Designing a minibinder for the Nup98-Nup96 peptidase S59 domain

The target is the peptidase S59 domain of nuclear pore complex protein Nup98-Nup96 from Drosophila melanogaster.

Target sequence: RVGYYTIPSLDDLRSYLAEDGSCVVPNFTVGREGYGNVFFGKEMDVAGLNLDEIVHFRNKEIIIYPDDENKPPIGQGLNRDAQVTLDQVWPLDKTKHEAIKDPQRLLEMDWEGKLRRVCDKNDTRFIEYRPETGSWVFRVKHF

Starting binder sequence: MKIVMIFKDDEEMRRFERLYRRFLRERGREFERSQISETPKEHAEYFYRRYGFRYGRHSGLIIRV

Predicted starting complex, target first:
Amino acid sequence: RVGYYTIPSLDDLRSYLAEDGSCVVPNFTVGREGYGNVFFGKEMDVAGLNLDEIVHFRNKEIIIYPDDENKPPIGQGLNRDAQVTLDQVWPLDKTKHEAIKDPQRLLEMDWEGKLRRVCDKNDTRFIEYRPETGSWVFRVKHF
Amino acid sequence: MKIVMIFKDDEEMRRFERLYRRFLRERGREFERSQISETPKEHAEYFYRRYGFRYGRHSGLIIRV
């Protein structure tokens, strides 16, 4: 899929492939250029994962395992503790249908406070908001 | 539990959005982008049967603003 990437890259993942078919990788990242990324800080086996079916970055949102039928137990696959970054997350001016990127307006409306509240409602831990790129960073226990 | 539309790529998603926008307009309603990740069951079933669009039953995390 266009704009999706991994770190290590898909080519570099071959160097982690063991004789038993496992592929244990530290600090695995899957992302989409201009949308965001998901970072997994602990070593994990990524062999056999169909990332195109599992990971979906859409406009200002992320869905991991869109169908419960295909979602593994907590701690397996990508259903685990992770850090999520969503990029270009700015409020929408509903009248003009434009993003509000002006730092002064973002402060006046307490946009970061809104993002913290969304994190609280979803039992996630807010880490930071970077207004320059619209980058909203938070930690999840699982998906 | 929410109904999430599933697309293989952006082209398929845009096709769904065009069709769904028309479907809603015919019924006097406006399309909202959130409806792709929270689609009424009867609409998801209609689009699956009529055009083959896939959807999933999702109880996990959906974060958006």
């Amino acid at each position: 899929r266009v704009g999706y990437y991994t770190i290590p890259s898909l080519d570099d993942l071959r160097s982690y492939l063991a004789e038993d078919g496992s592929c244990v990788v530290p600090n695995f990242t899957v992302g989409r250029e201009g949308y965001g990324n998901v970072f997994f800080g602990k070593e994990m086996d990524v062999a056999g994962l169909n990332l195109d079916e599992i990971v979906h970055f859409r406009n200002k949102e992320i869905i991991i395992y869109p169908d419960d039928e295909n979602k593994p137990p907590i701690g397996q696959g990508l259903n685990r503790d992770a850090q999520v970054t969503l990029d270009q997350v700015w409020p929408l001016d509903k009248t003009k249908h434009e993003a509000i990127k002006d730092p002064q307006r973002l402060l006046e409306m307490d946009w970061e406070g809104k993002l913290r509240r969304v994190c609280d409602k979803n039992d996630t831990r807010f880490i930071e908001y970077r207004p320059e790129t619209g980058s909203w960073v938070f930690r999840v226990k699982h998906f | 539990m929410k109904i999430v539309m599933i697309f293989k790529d952006d082209e398929e998603m845009r096709r769904f959005e065009r069709l769904y926008r028309r479907f809603l307009r015919e019924r006097g309603r406006e399309f909202e982008r959130s409806q792709i990740s929270e689609t009424p069951k009867e609409h998801a079933e209609y689009f699956y049967r009529r055009y083959g669009f896939r959807y999933g039953r999702h109880s996990g995390l959906i974060i958006r603003v």

Every structure and every change in binding below is a computed prediction, not a measurement.

Is any binding penalty predicted from changing binder Met5 to Phe, Ile36 to Ala and Gly56 to Ala?

Result: Essentially none, and no bonus either, so the starting design remains the incumbent. Strand position 5 keeps its hydrogen bond to target Arg58, which uses the binder's backbone. Ala36 gives up a marginal contact with that arginine, while Ala56 settles against target Asp67. Elsewhere, contacts both form and break, and the effects may cancel.

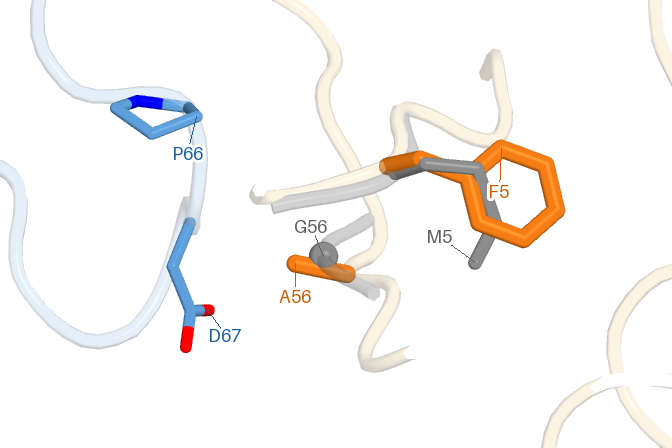
Binder Gly56 to Ala and Met5 to Phe with target Pro66 and Asp67, showing old side chains in gray, new ones in orange and target residues in blue. Only one of the repeated predictions is pictured each time, with dashes for its possible hydrogen bonds; the text follows the consensus of the predictions, so the two can differ.

What is the expected binding outcome of binder Met5 to Ile, Met13 to Arg and His58 to Met?

Result: Probably greatly diminished binding, and the incumbent stays. Binder His58 normally rests on target Pro66 and hydrogen-bonds to the backbone of target Tyr65, while binder Met13 has no steady partner. The mutant has no reliable bound structure, and no single replacement can be blamed.

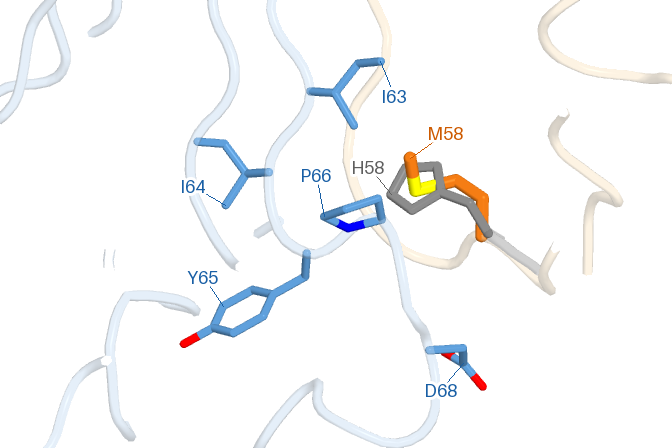
Binder His58 to Met with target Ile63, Tyr65 and Pro66.

What are binder Met5 to Ile, Gln35 to Asn and His58 to Met likely to do to binding?

Result: Likely diminish it sharply, so this mutant is dropped too. Again the binder cannot be placed with confidence. Its helical Gln35 has no lasting target contact to lose, which casts suspicion on the replacements shared with the previous mutant, at least in this sequence background.

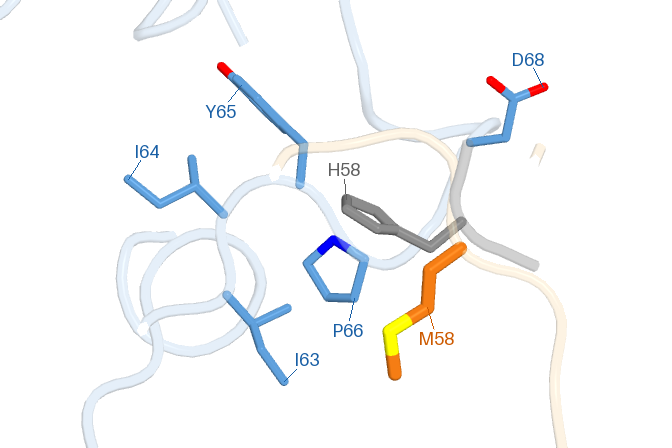
Binder His58 to Met beside target Ile63 through Pro66 and Asp68.

Quick check on binder Arg54 to Asn: predicted gain, loss, or wash?

Result: A large loss, and Arg54 stays. In the incumbent this loop residue forms a salt bridge with target Glu53, which short, neutral asparagine cannot do, and the mutant finds no convincing placement. The bridge may not be the whole explanation, since the first mutant loses it at no evident cost.

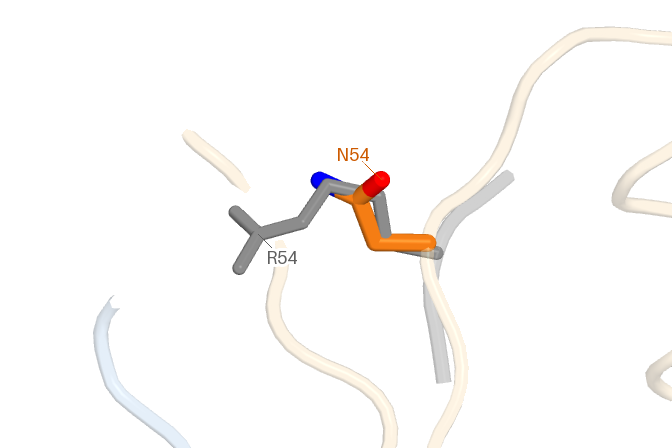
Binder Arg54 to Asn, with the old binder overlaid on the new pose.

Do binder Met5 to Ile, His58 to Met and Leu61 to Pro make the modelled association less stable?

Result: No, it becomes more stable, and this mutant is the new incumbent. Ile5 retains the backbone hydrogen bond to target Arg58. Met58 gives up histidine's hydrogen bond but lies across target Ile63 and Pro66, a nonpolar surface suited to its flexible, greasy side chain. Pro61 keeps leucine's contact with target Asn122 while losing Thr124, Val140 and Phe143. Binder Met13 and Ser37 now engage target Arg58, and binder Met1 reaches target Asp68.

Because the replacements at 5 and 58 fare badly in other company, proline may help by restricting the loop to a shape that accommodates them. It is never tested alone, however.

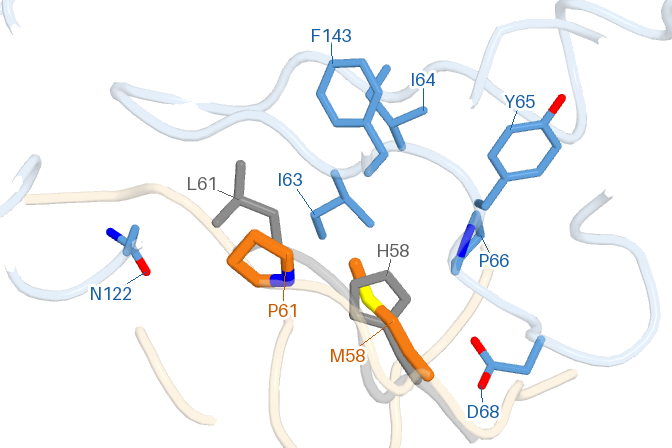
Binder His58 to Met and Leu61 to Pro with target Ile63, Pro66, Asn122 and Phe143.

Is the mutant with binder Ile5 to Leu predicted to bind more strongly?

Result: Yes, slightly, and it becomes the incumbent. Both residues make the same backbone hydrogen bond to target Arg58, so the contacts do not explain this small gain.

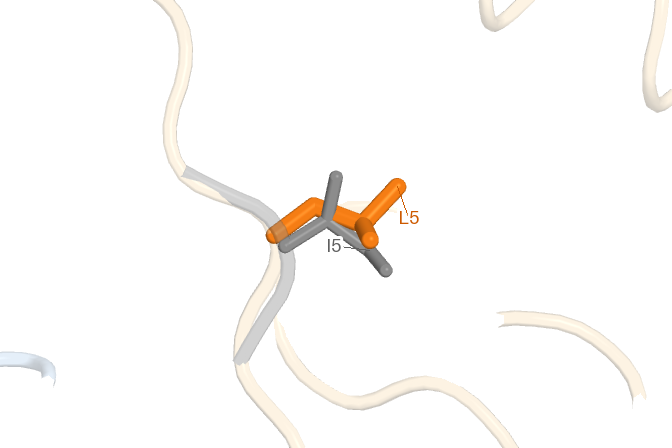
Binder Ile5 to Leu, with no target residue near enough to draw.

Is any binding penalty expected from binder Phe7 to Asn?

Result: Yes, a heavy one, so Phe7 is kept. Its ring extends from a loop to lie against target Arg58, whereas the mutant has no dependable docked arrangement. Aromatic rings pair well with arginine's flat, charged end, and a small amide probably cannot supply that surface.

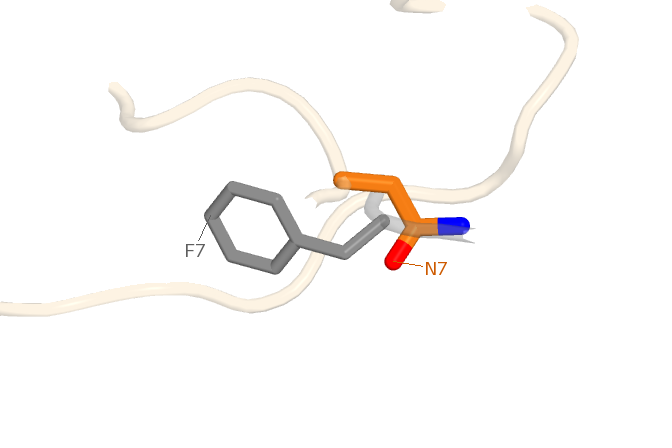
Binder Phe7 to Asn, with the old binder superimposed on the new pose.

What is the expected binding outcome of binder Met58 to Val?

Result: Probably unchanged binding, and the incumbent keeps Met58. The shorter valine still touches target Pro66 but no longer reaches target Ile63. Binder Val4 also leaves that patch, while binder Ile63 gains contacts with target Ile62 and Phe143, perhaps compensating.

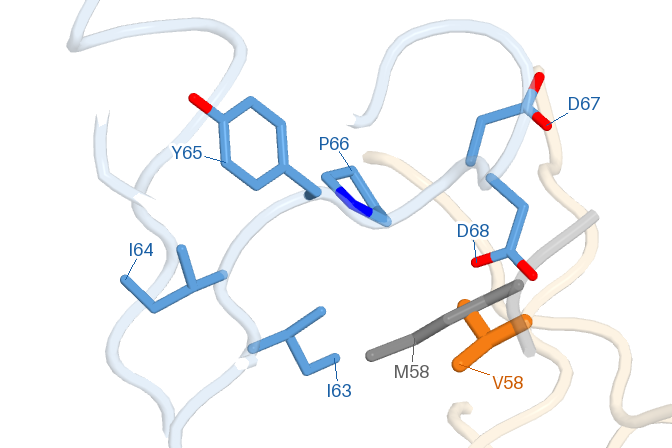
Binder Met58 to Val with target Ile63 through Asp68.

What is binder Val65 to Met likely to do to binding?

Result: Likely weaken it greatly, so Val65 remains. This terminal valine nestles against target Trp111, Leu115 and Trp136, and its backbone hydrogen-bonds to that of target Lys60. With methionine, no trustworthy complex emerges. Being nonpolar is apparently not enough, and the pocket may need valine's compact shape.

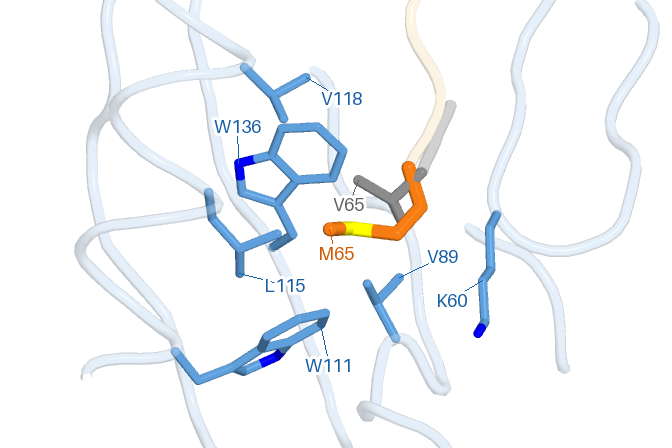
Binder Val65 to Met with target Lys60, Trp111, Leu115, Val118 and Trp136.

Quick check on binder Gly56 to Ile: computed gain, loss, or wash?

Result: A large loss, and the incumbent stands. This strand glycine only grazes target Pro66 and Asp67, yet the mutant's position on the target becomes uncertain. Alanine is tolerated here in the first mutant, alongside other replacements, so the trouble may be isoleucine's branched bulk.

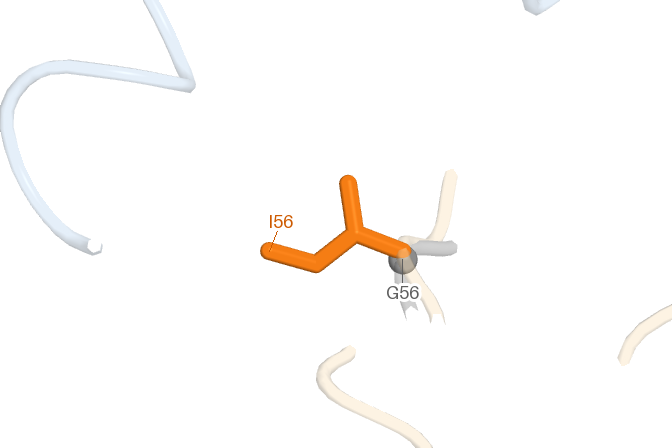
Binder Gly56 to Ile, with the old binder laid over the new pose.

Does binder Gly60 to Arg make the predicted association less stable?

Result: Yes, it becomes less stable, and Gly60 stays. The loop glycine merely brushes target Asp68 and Lys71, while arginine leans on target His142 and hydrogen-bonds to it. However, binder Val4 loses target Ile63 and Pro66, and binder Pro61 loses target Asn122. The new contacts seem not to repay the disturbed packing.

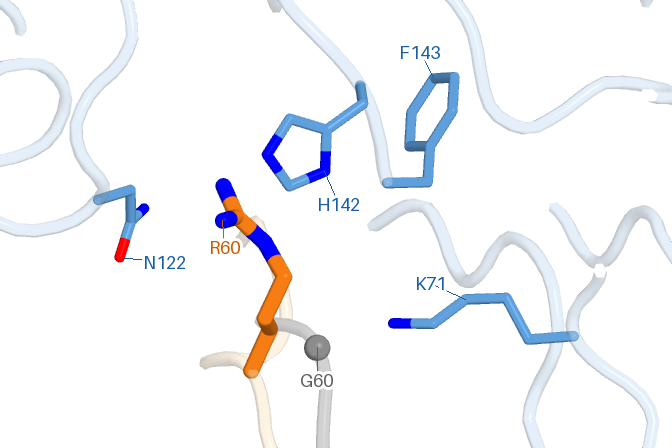
Binder Gly60 to Arg with target Lys71, Asn122, His142 and Phe143.

Is the mutant with binder Val4 to Leu, Arg64 to Leu and Val65 to Asp expected to bind more strongly?

Result: No, far more weakly, and it is discarded. In the incumbent, Val4 covers target Ile63 and Pro66, Arg64 forms a salt bridge with target Glu61, and Val65 occupies the tryptophan-lined pocket. The mutant yields no credible complex. Crowding, the missing positive charge and an acid facing a nonpolar pocket could each contribute.

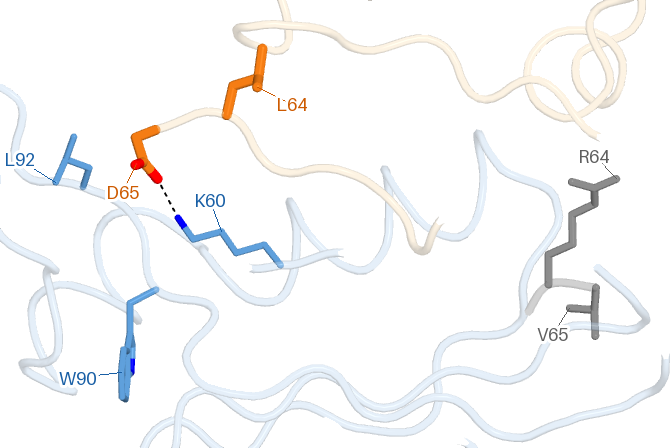
Binder Val65 to Asp and Arg64 to Leu with target Lys60, Trp90 and Leu92, the old binder overlaid on the new pose.

Is any binding penalty predicted from binder Lys8 to Arg?

Result: None; it brings a slight bonus, and this mutant becomes the incumbent. Either loop residue only skims target Arg1. Binder Val65 gains contact with target Val118, but nothing at position 8 itself explains the improvement.

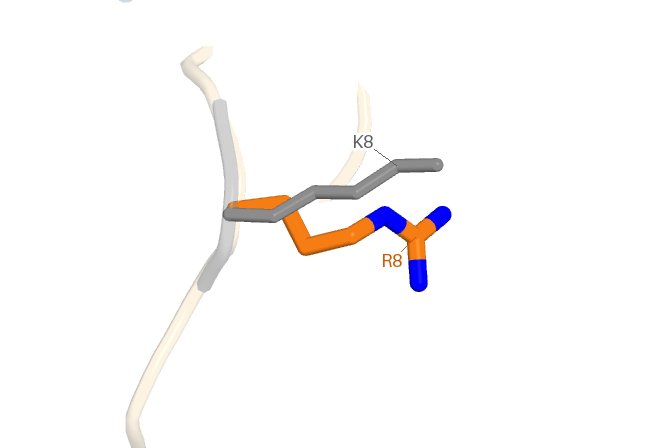
Binder Lys8 to Arg, with no target residue close enough to show.

What is the expected binding outcome of binder Arg8 to Lys, Arg29 to Glu and Gln35 to Asn?

Result: Probably unchanged binding, so the incumbent is retained. Position 8 stays at the fringe of target Arg1, and positions 29 and 35 have no steady target partner before or after. The salt bridge from binder Arg64 to target Glu61 disappears, suggesting that it is dispensable here.

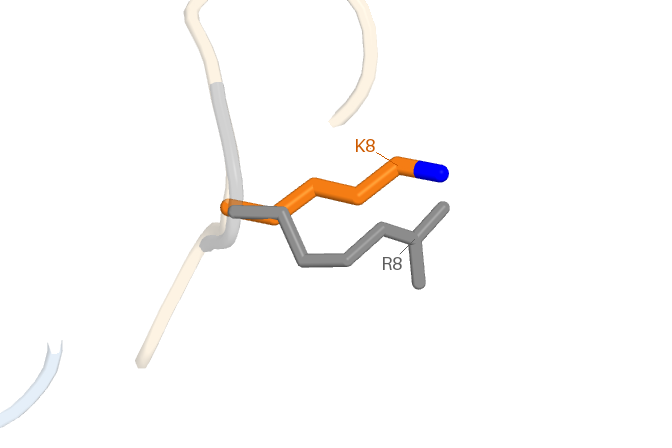
Binder Arg8 to Lys, with no target residue within drawing range.

What is binder Val65 to Asp, on its own, likely to do to binding?

Result: Likely diminish it severely, and valine is kept. The incumbent's Val65 sits against target Lys60, Trp111, Val118 and Trp136, while the mutant has no well-defined binding mode. Aspartate is close to valine in size, so the probable cost is taking its charge out of water. Together with the methionine mutant, this suggests that both shape and nonpolar character matter.

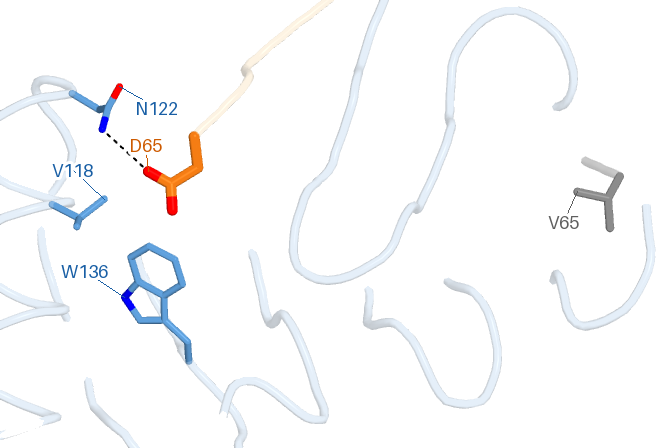
Binder Val65 to Asp with target Val118, Asn122 and Trp136, the old binder superimposed on the new pose.

Quick check on binder Met13 to Arg: predicted gain, loss, or wash?

Result: A large loss, so Met13 stays. Methionine reaches from the first helix to lie against target Arg58, whereas the new arginine holds no steady target contact. Binder Ser37 also loses its hydrogen bond to target Arg58. Repulsion between the positive side chains is a plausible cause.

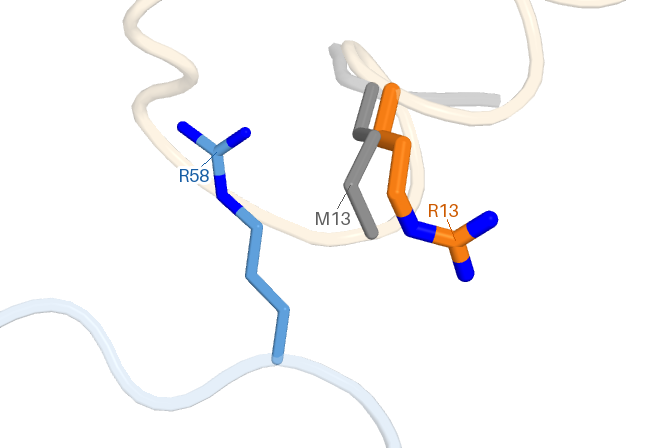
Binder Met13 to Arg with target Arg58.

Does binder Arg57 to Tyr make the modelled association less stable?

Result: Yes, far less stable, and the incumbent holds. The strand backbone at Arg57 hydrogen-bonds to the backbone of target Asp68, and the mutant cannot be reliably positioned. Tyrosine could make the same bond, so this contact does not explain the loss. Removing a positive charge near target Asp67 and Asp68 is one possible cause.

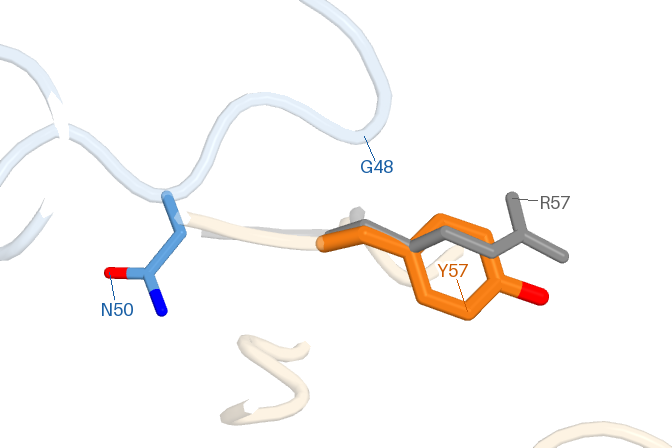
Binder Arg57 to Tyr with target Gly48 and Asn50, the old binder laid over the new pose.

The best design overall carries Met5 to Leu, Lys8 to Arg, His58 to Met and Leu61 to Pro. It is predicted to bind far better than the starting design, with a confidently modelled interface.

Final binder sequence: MKIVLIFRDDEEMRRFERLYRRFLRERGREFERSQISETPKEHAEYFYRRYGFRYGRMSGPIIRV

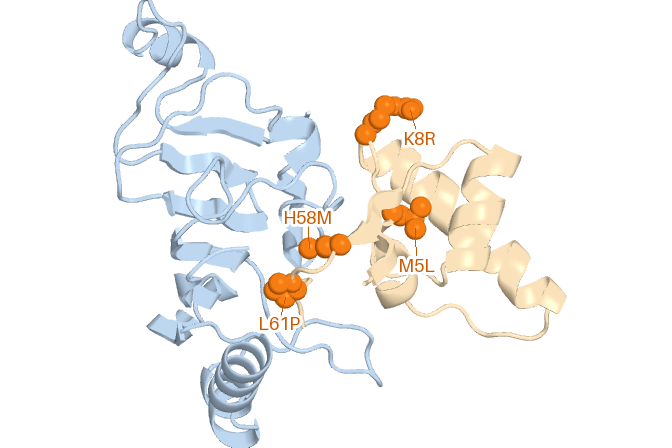
The final complex, with the target pale blue, the binder pale orange and side chains that differ from the start as orange spheres.

The predictions favor a binder whose tail fits the target's nonpolar pocket. Compact binder Val65 meets target Trp111, Val118 and Trp136, binder Ile63 meets target Trp136 and Phe138, and backbone hydrogen bonds secure both. Around target Arg58, they favor an aromatic ring at binder position 7 and uncharged methionine at 13, accompanied by a hydrogen bond from binder Ser37. The patch at target Ile63 and Pro66 is covered by binder Val4 and Met58. Valine serves about as well at 58, though Met58 fares well only in designs that also carry Pro61.

The predictions also favor keeping binder Arg54 and Arg57, a small residue at 56 and glycine at 60, with slight preferences for Leu5 and Arg8. They argue against a long or acidic side chain at binder position 65, a small polar one at 7, a positive charge at 13, and added bulk at 56 or 60, even when that bulk brings a new contact.